An arginine projects from a helix of this cell envelope biogenesis protein, with an aspartate one turn along and valine-rich strands nearby. The binder facing this site is a nanobody, and both chains are numbered sequentially.

Target: MAVLKLKLTQPMISVIQRCCIKGEPLRSYVNKRGRVCFEGIQDVGSTLFLTISGRAMLDYGNVLEVDIVKDGITYYNFTQEAMDICGVKNFKSL

Starting nanobody: QVQLQESGGGLVQPGGSLRLSCAASGDISTILYMGWYRQSPGKQRELVATINRSGRESHVYSVKGRFTISRENAKNAWYLQMNSLKPEDTGVYYCHALLRGLRESWGQGTQVTVSS

Co-folded model of the target and the binder:
Amino acid sequence: MAVLKLKLTQPMISVIQRCCIKGEPLRSYVNKRGRVCFEGIQDVGSTLFLTISGRAMLDYGNVLEVDIVKDGITYYNFTQEAMDICGVKNFKSL
Amino acid sequence: QVQLQESGGGLVQPGGSLRLSCAASGDISTILYMGWYRQSPGKQRELVATINRSGRESHVYSVKGRFTISRENAKNAWYLQMNSLKPEDTGVYYCHALLRGLRESWGQGTQVTVSS
Repeated sequence: MAVLKLKLTQPMISVIQRCCIKGEPLRSYVNKRGRVCFEGIQDVGSTLFLTISGRAMLDYGNVLEVDIVKDGITYYNFTQEAMDICGVKNFKSL
Repeated sequence: QVQLQESGGGLVQPGGSLRLSCAASGDISTILYMGWYRQSPGKQRELVATINRSGRESHVYSVKGRFTISRENAKNAWYLQMNSLKPEDTGVYYCHALLRGLRESWGQGTQVTVSS
């Protein structure tokens, strides 16, 4: 019997840990070229790195949940399973 | 390559309903994540609702029971049911697909106008 396990890549783990430790959500927006880009607060990662990582998280599934949208910006929560694997807690729950 | 075609937009009175459709063609198996976005005049395009490959829905602003995203696999079609419409829901609604290989596709948009 095969068991499905949530396997996070090191870039995903780093993004999750940094966002949770800094208390800053991962965010996305549509840029002027019509591309969905991801961003965080300063010192979480570059826009390119976060966009690659955020898209991978959406592709992988069960990592990101939509929290709210404000002024065209989507704010994400991480799933409890993803946070448990990364050894962190949701900054909003503290 | 994936092509998306929206339909079902129009003019509706406040409190009314509309159902938007998004038909997908081409390399359907590369679609990983579908979403509906909208763009109101003078604002940035923003997420409304998503559905992943397993059928798990996530609703943003409309999670309070007004909008529902759904999928009809037999027709490669996705739907946004919009109930209890308000003037602030006015805008162009776009179907969006996140594709394998970090690619994405957009429909051309369909206008929704909620006005007395």

All structures and outcomes here are computed, so each verdict reflects a prediction rather than an experiment. Every variant is compared with the parent, the best design up to that point. Residues belong to the nanobody unless marked as the target's.

## Methionine in CDR3

The mutation p.Leu102Met is predicted to be severely damaging. Leu102 rests against target Arg55 and hydrogen-bonds through its backbone to target Arg35 and Arg55. Methionine is similarly hydrophobic, yet the variant has no reliable placement, and the contacts do not explain why.

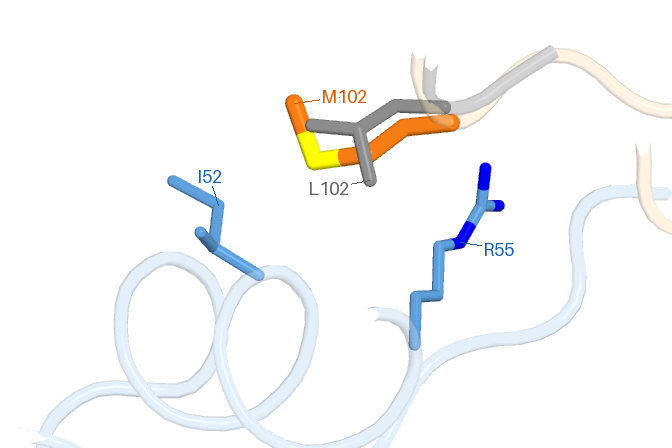
Here p.Leu102Met is overlaid on the parent's pose, with the old side chain gray, the new one orange, and target Ile52 and Arg55 blue. Here and below, any dashes link polar atoms that lie close in one sampled model; the discussion ignores those that don't recur across predictions.

## Aromatic rings in CDR3

Together, p.Leu98Phe and p.Leu102Phe make a much poorer predicted binder. Both leucines lie against target Arg55, and their replacement leaves the binding mode uncertain. Two rings may crowd this spot, though neither is tested alone.

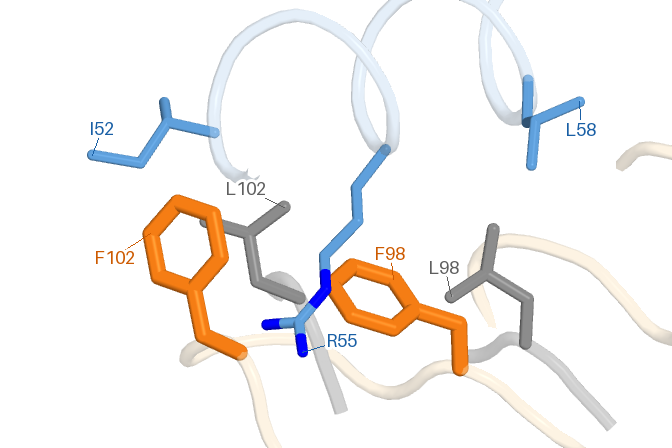
Mutations p.Leu98Phe and p.Leu102Phe appear with target Ile52, Arg55 and Leu58.

## A CDR1 isomer and a CDR3 charge reversal

Combining p.Leu32Ile with p.Glu104Lys is expected to reduce affinity sharply. Leu32 touches target Asp59, while Glu104 forms salt bridges with target Arg35 and Arg55. No dependable pose emerges, plausibly because lysine brings positive charge to those arginines.

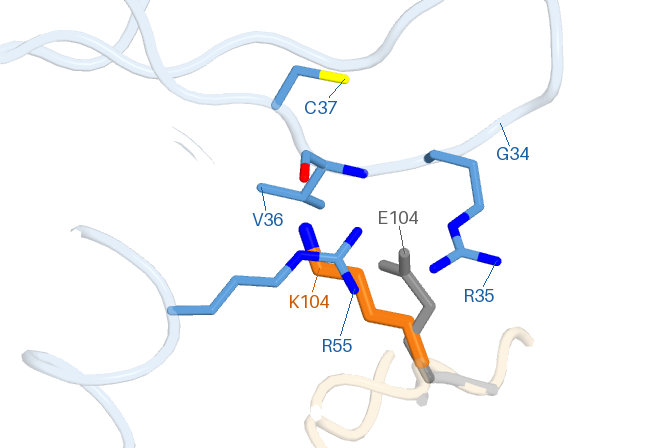
Mutation p.Glu104Lys is overlaid on the parent's pose near target Arg35, Val36 and Arg55.

## Longer side chains in CDR2 and CDR3

The pair p.Ser58Gln and p.Leu98Phe is predicted to be advantageous and becomes the parent. Ser58 only leans on target Val66, whereas the longer glutamine hydrogen-bonds to the backbone of target Leu64 and Val66. Phe98 keeps the contact with target Arg55 and adds target Val36. Either gain may outweigh the loss of Arg56's bond to target Asn62.

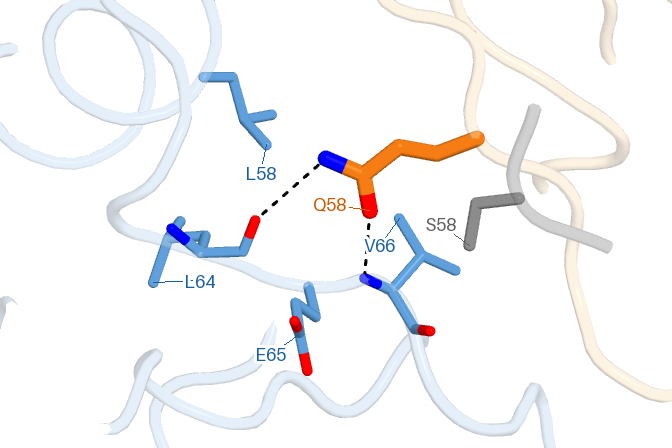
Mutation p.Ser58Gln is shown beside target Leu64, Glu65 and Val66.

## Removing polar groups from CDR2 and CDR3

With p.Asn52Gly and p.Glu104Leu, predicted affinity falls steeply and the complex becomes ill-defined. Asn52 only grazes the target, but Glu104 pairs with target Arg35 and bonds to the backbone of target Val36. Leucine's side chain can do neither, making it the likelier cause.

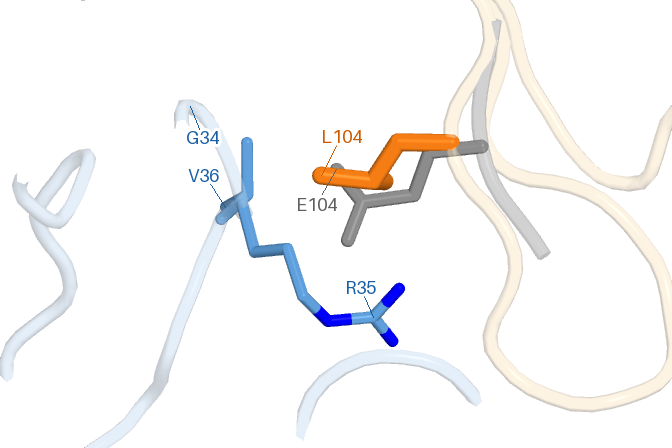
Mutation p.Glu104Leu is overlaid on the parent's pose beside target Gly34, Arg35 and Val36.

## Smaller residues in all three loops

A variant carrying p.Tyr33Leu, p.Gln58Ser, p.Phe98Leu and p.Glu104Asp is a far poorer predicted binder, with no convincing pose. It removes the tyrosine lying on target Leu58 and Asp59, and undoes the parent's two gains. Aspartate retains the charge at 104 but may lack the reach.

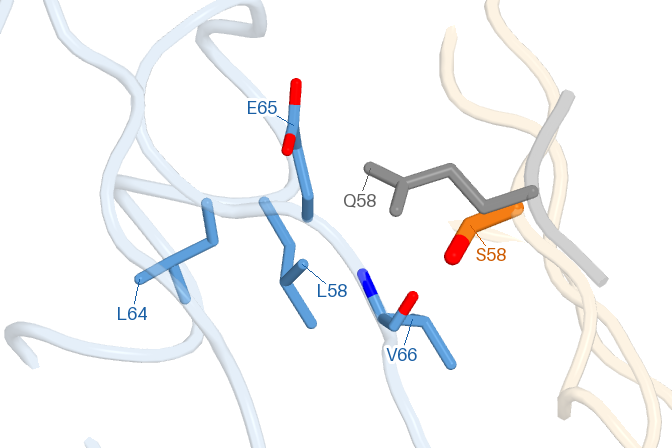
Mutation p.Gln58Ser is overlaid on the parent's pose near target Leu64, Glu65 and Val66.

## A shorter CDR2 amide, among others

Jointly, p.Tyr33Leu, p.Glu57Ile, p.Gln58Asn and p.Phe98Leu are predicted to be highly damaging. Glu57 has no lasting contact to lose, but the other mutations shrink interface residues, and the nanobody's position becomes unresolved. Asparagine may be too short to reach the target strand as glutamine does.

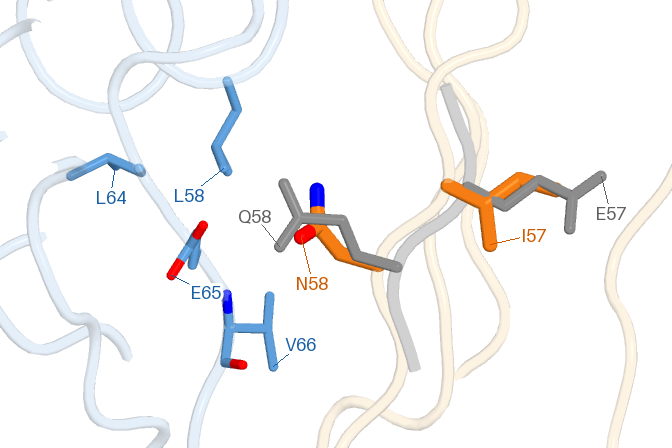
Mutations p.Gln58Asn and p.Glu57Ile are overlaid on the parent's pose near target Leu64 and Val66.

## Alanine in CDR1, tyrosine in CDR3

The mutations p.Leu32Ala and p.Phe98Tyr are predicted to be tolerated, without displacing the parent. Leucine and alanine alike merely brush target Asp59. Tyrosine lies against target Val36 and Arg55 as phenylalanine does, suggesting that the shared ring is what counts.

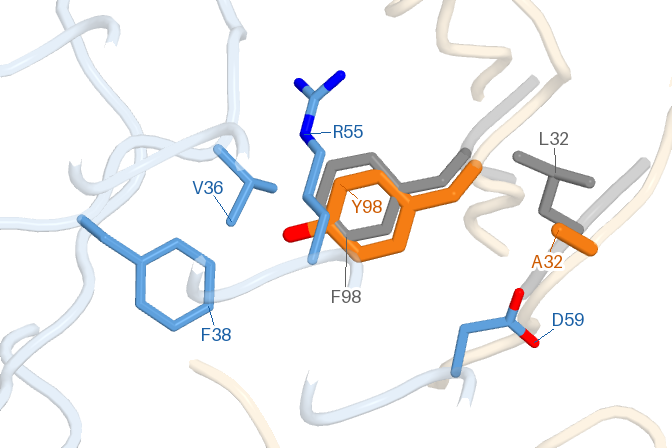
Mutations p.Phe98Tyr and p.Leu32Ala appear with target Val36, Arg55 and Asp59.

## Mixed substitutions across the loops

The set p.Leu32Ala, p.Thr50Ile, p.Ser54Arg and p.Leu102Met is expected to enhance affinity and is carried forward. Ala32 stays peripheral, while two previously idle CDR2 positions engage: Ile50 meets the hydrophobic target Leu58 and Val66, and Arg54 bonds to the backbone of target Tyr60. Met102 adds target Arg55 to leucine's packing against target Ile52. No mutation can be credited alone, but methionine's earlier failure evidently depends on context.

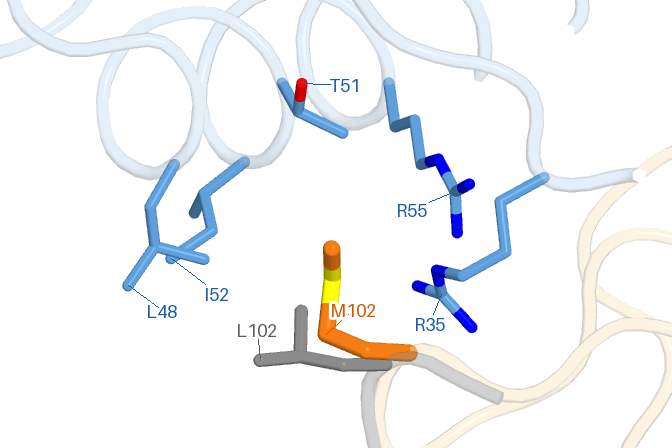
Mutation p.Leu102Met is shown among target Arg35, Thr51, Ile52 and Arg55.

## Proline in CDR1, with other changes

Introducing p.Ala32Asn, p.Tyr33Pro, p.Arg53Lys and p.Phe98Tyr gives a much poorer predicted binder. The pose shifts, taking Asn32, Pro33 and Tyr98 to target Ile21, Lys22 and Glu24. Lys53 does not retain arginine's salt bridge to target Asp59. Proline's rigid backbone may reshape CDR1.

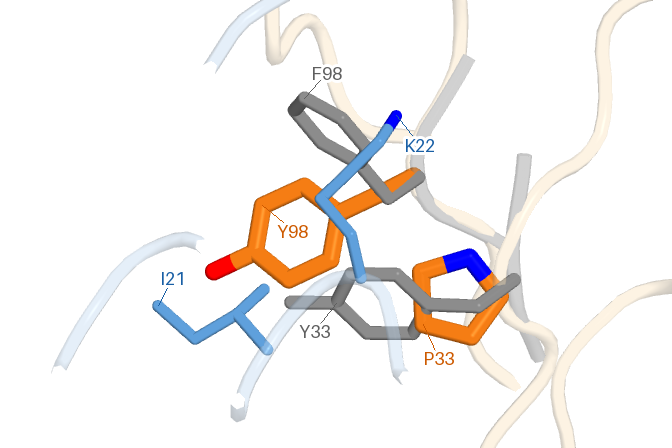
Mutations p.Tyr33Pro and p.Phe98Tyr appear near target Ile21 and Lys22, with the parent overlaid on the new pose.

## Threonine in CDR1

On its own, p.Tyr33Thr is predicted to be advantageous, and it joins the parent. Tyrosine spreads across target Arg55, Leu58 and Asp59, whereas threonine hydrogen-bonds to that aspartate. Asn52 loses a bond, but Arg53 settles against the same aspartate and Arg56 regains target Asn62. A compact hydroxyl-bearing residue seems to suit this acidic spot.

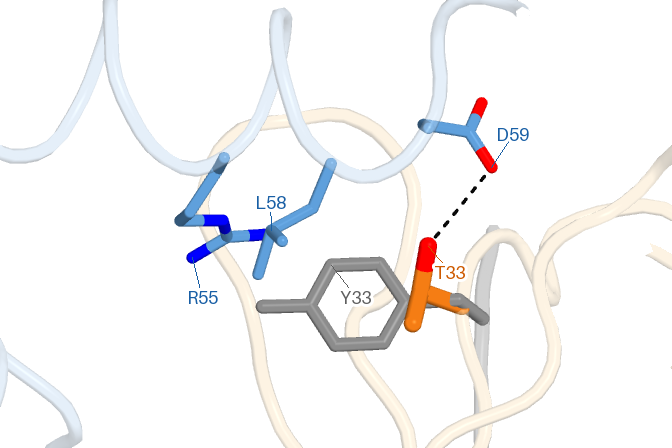
Mutation p.Tyr33Thr is shown beside target Arg55, Leu58 and Asp59.

## Histidine in CDR1, isoleucine in CDR2

Pairing p.Thr33His with p.Gln58Ile is expected to reduce affinity greatly. Histidine preserves the hydrogen bond to target Asp59. Isoleucine still touches target Val66 but cannot make glutamine's bonds to the strand, which points to position 58 as the probable weakness.

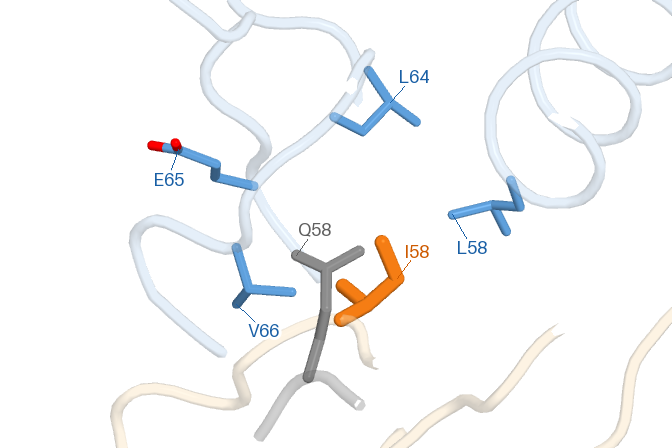
Mutation p.Gln58Ile appears with target Leu64, Glu65 and Val66.

## Arginine in CDR1

Predicted affinity is essentially unchanged by p.Ala32Arg, so the parent stays. Arginine makes fuller contact with target Asp59 than alanine does, but forms no salt bridge. Placing opposite charges close together does not guarantee a benefit.

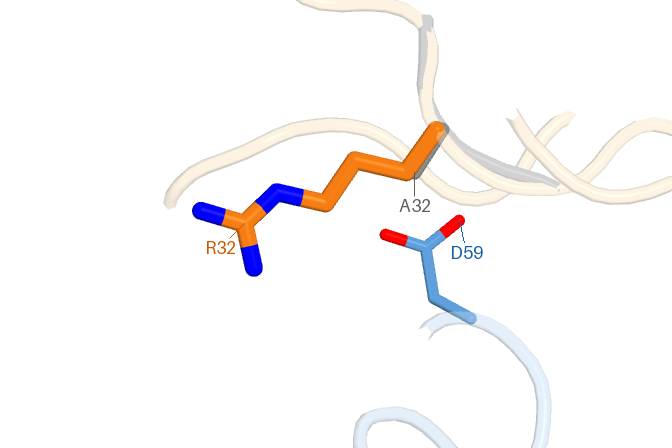
Mutation p.Ala32Arg is shown next to target Asp59.

## Less polar CDR2, methionine in CDR3

The combination p.Arg53Thr, p.Gln58Phe, p.His59Leu and p.Phe98Met is a poorer predicted binder. Thr53 gives up the salt bridge to target Asp59, and Thr33 loses its bond there too. Phe58 covers target Leu58 and Val66 without bonding to the strand, which may be a poor exchange. Leu59 remains marginal, and Met98 keeps phenylalanine's partners.

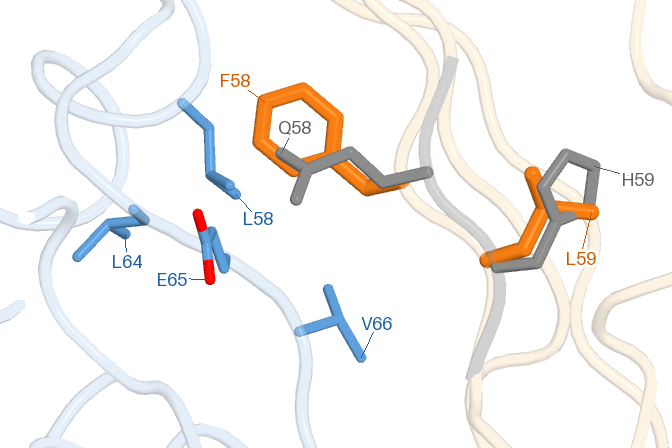
Mutations p.Gln58Phe and p.His59Leu appear with target Leu58, Leu64 and Val66.

## Rearranging bulk in CDR2 and CDR3

A large drop in predicted affinity follows p.Ile50Thr, p.His59Tyr, p.Phe98Leu and p.Leu99Phe. Thr50 lets go of target Leu58 and Val66, Leu98 misses target Val36, and position 99 loses its backbone bond to target Arg55. Tyr59 stays at the margin. Weaker hydrophobic packing probably contributes.

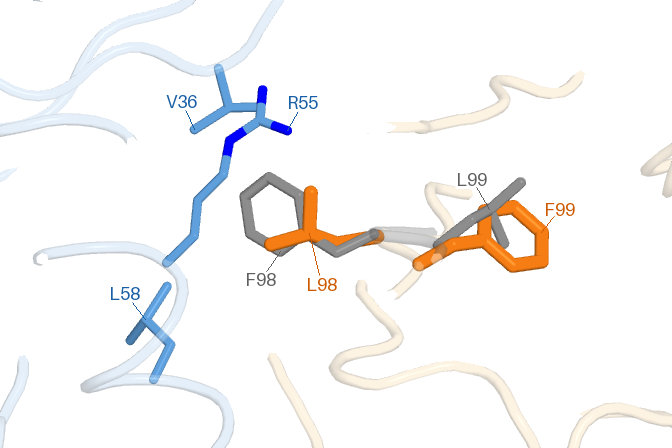
Mutations p.Phe98Leu and p.Leu99Phe appear with target Val36, Arg55 and Leu58.

## Valine in CDR2

The mutation p.Arg56Val is predicted to be tolerated, and the parent is retained. Arginine bonds to target Asn62 and the backbone of target Gly61 and Leu64, while valine makes no lasting contact. The contacts do not explain the negligible cost, though exposed hydrogen bonds often gain little over bonds to water.

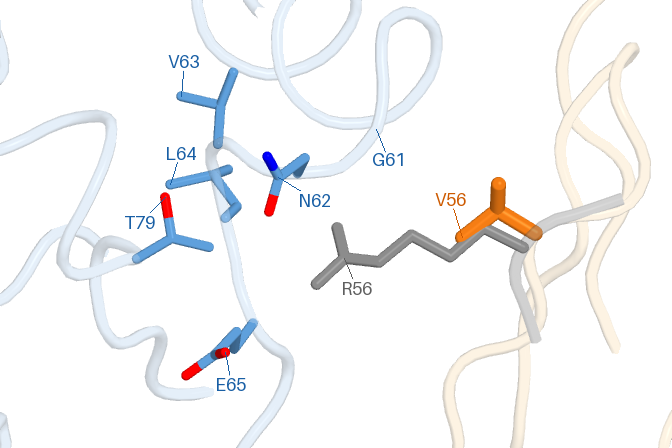
Mutation p.Arg56Val is shown near target Gly61, Asn62 and Leu64.

## Asparagine in CDR2

With p.Arg53Asn, the nanobody is an equivalent predicted binder, and the parent again stands. The salt bridge and other contacts with target Asp59 disappear from this position. That bridge thus looks dispensable here, and its loss alone is unlikely to explain the earlier Lys53 and Thr53 results.

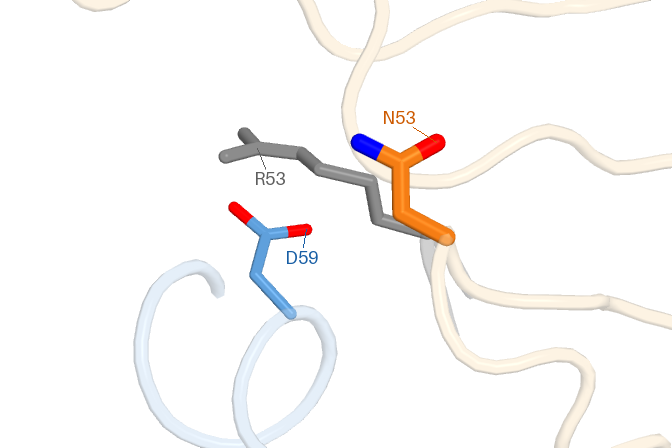
Mutation p.Arg53Asn appears beside target Asp59.

## Starting residues in CDR2 and CDR3

Reverting through p.Ile50Thr, p.Gln58Ser, p.Phe98Leu and p.Met102Leu is predicted to be strongly damaging. Thr50 disengages, Ser58 makes no strand hydrogen bonds, Leu98 loses target Val36, and Leu102 no longer packs against target Thr51 or Arg55. Thr33 also releases target Asp59. The replaced side chains appear to matter collectively.

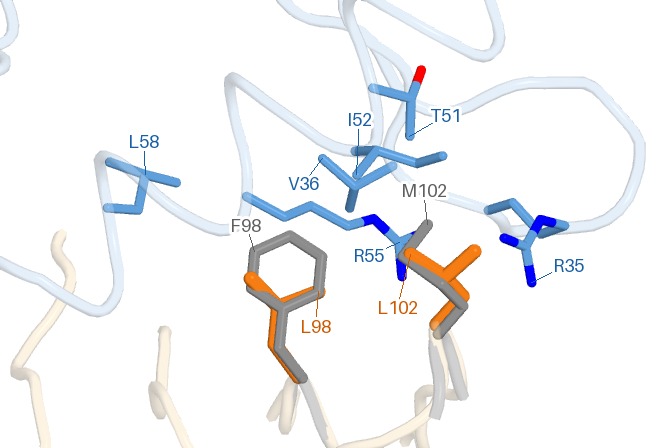
Mutations p.Met102Leu and p.Phe98Leu appear with target Val36, Thr51, Ile52 and Arg55.

## New charges across the loops

Together, p.Thr33Lys, p.Asn52Lys, p.Met102Glu and p.Arg103Trp are expected to reduce affinity substantially. Neither lysine forms a salt bridge with target Asp59, and Lys52 loses asparagine's bond to the backbone of target Leu58. Trp103 keeps the backbone bond to target Arg55, but Glu102 forfeits methionine's packing against the helix. Charge seems a poor substitute for that fit.

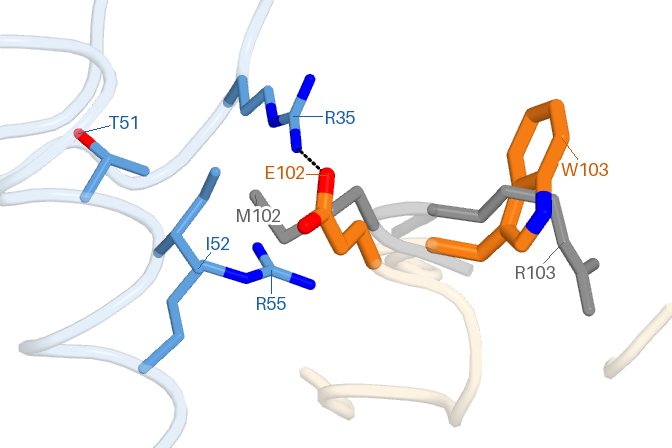
Mutations p.Met102Glu and p.Arg103Trp appear with target Arg35, Thr51, Ile52 and Arg55.

The best design is therefore the variant that introduced Thr33, a far better predicted binder than the starting nanobody, with a confidently modelled interface. It carries p.Leu32Ala, p.Tyr33Thr, p.Thr50Ile, p.Ser54Arg, p.Ser58Gln, p.Leu98Phe and p.Leu102Met.

Final nanobody: QVQLQESGGGLVQPGGSLRLSCAASGDISTIATMGWYRQSPGKQRELVAIINRRGREQHVYSVKGRFTISRENAKNAWYLQMNSLKPEDTGVYYCHAFLRGMRESWGQGTQVTVSS

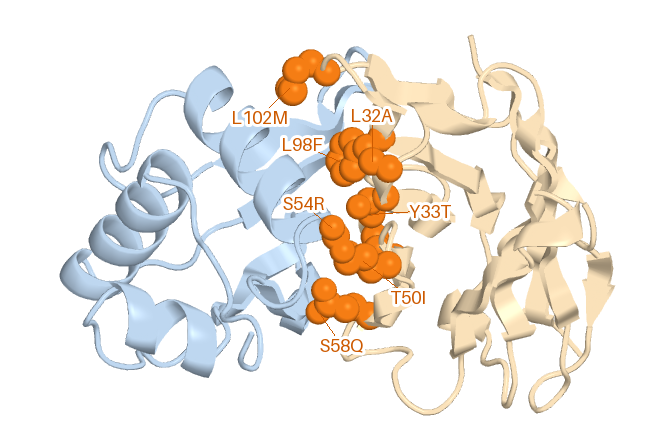
The final complex shows the target in pale blue and the nanobody in pale orange, with side chains that differ from the start as orange spheres.

Around target Arg55, the predictions favor hydrophobic packing from CDR3: an aromatic ring at 98 that also reaches target Val36 and, in this background, methionine at 102 beside target Ile52. They favor isoleucine at 50 against target Leu58 and Val66, glutamine at 58 bonding to the strand backbone, and threonine at 33 facing target Asp59. Glutamate at 104, next to target Arg35 and Val36, looks worth keeping, as do the unmutated framework residues Tyr37 and Trp106 against target Val30. Only the threonine's benefit is shown in isolation.

Positions 32, 53 and 56 appear more permissive. The predictions disfavor combinations that shorten Gln58 or remove its amide, shrink the hydrophobic residues at 50 and 98, replace Glu104, or put charge at 102.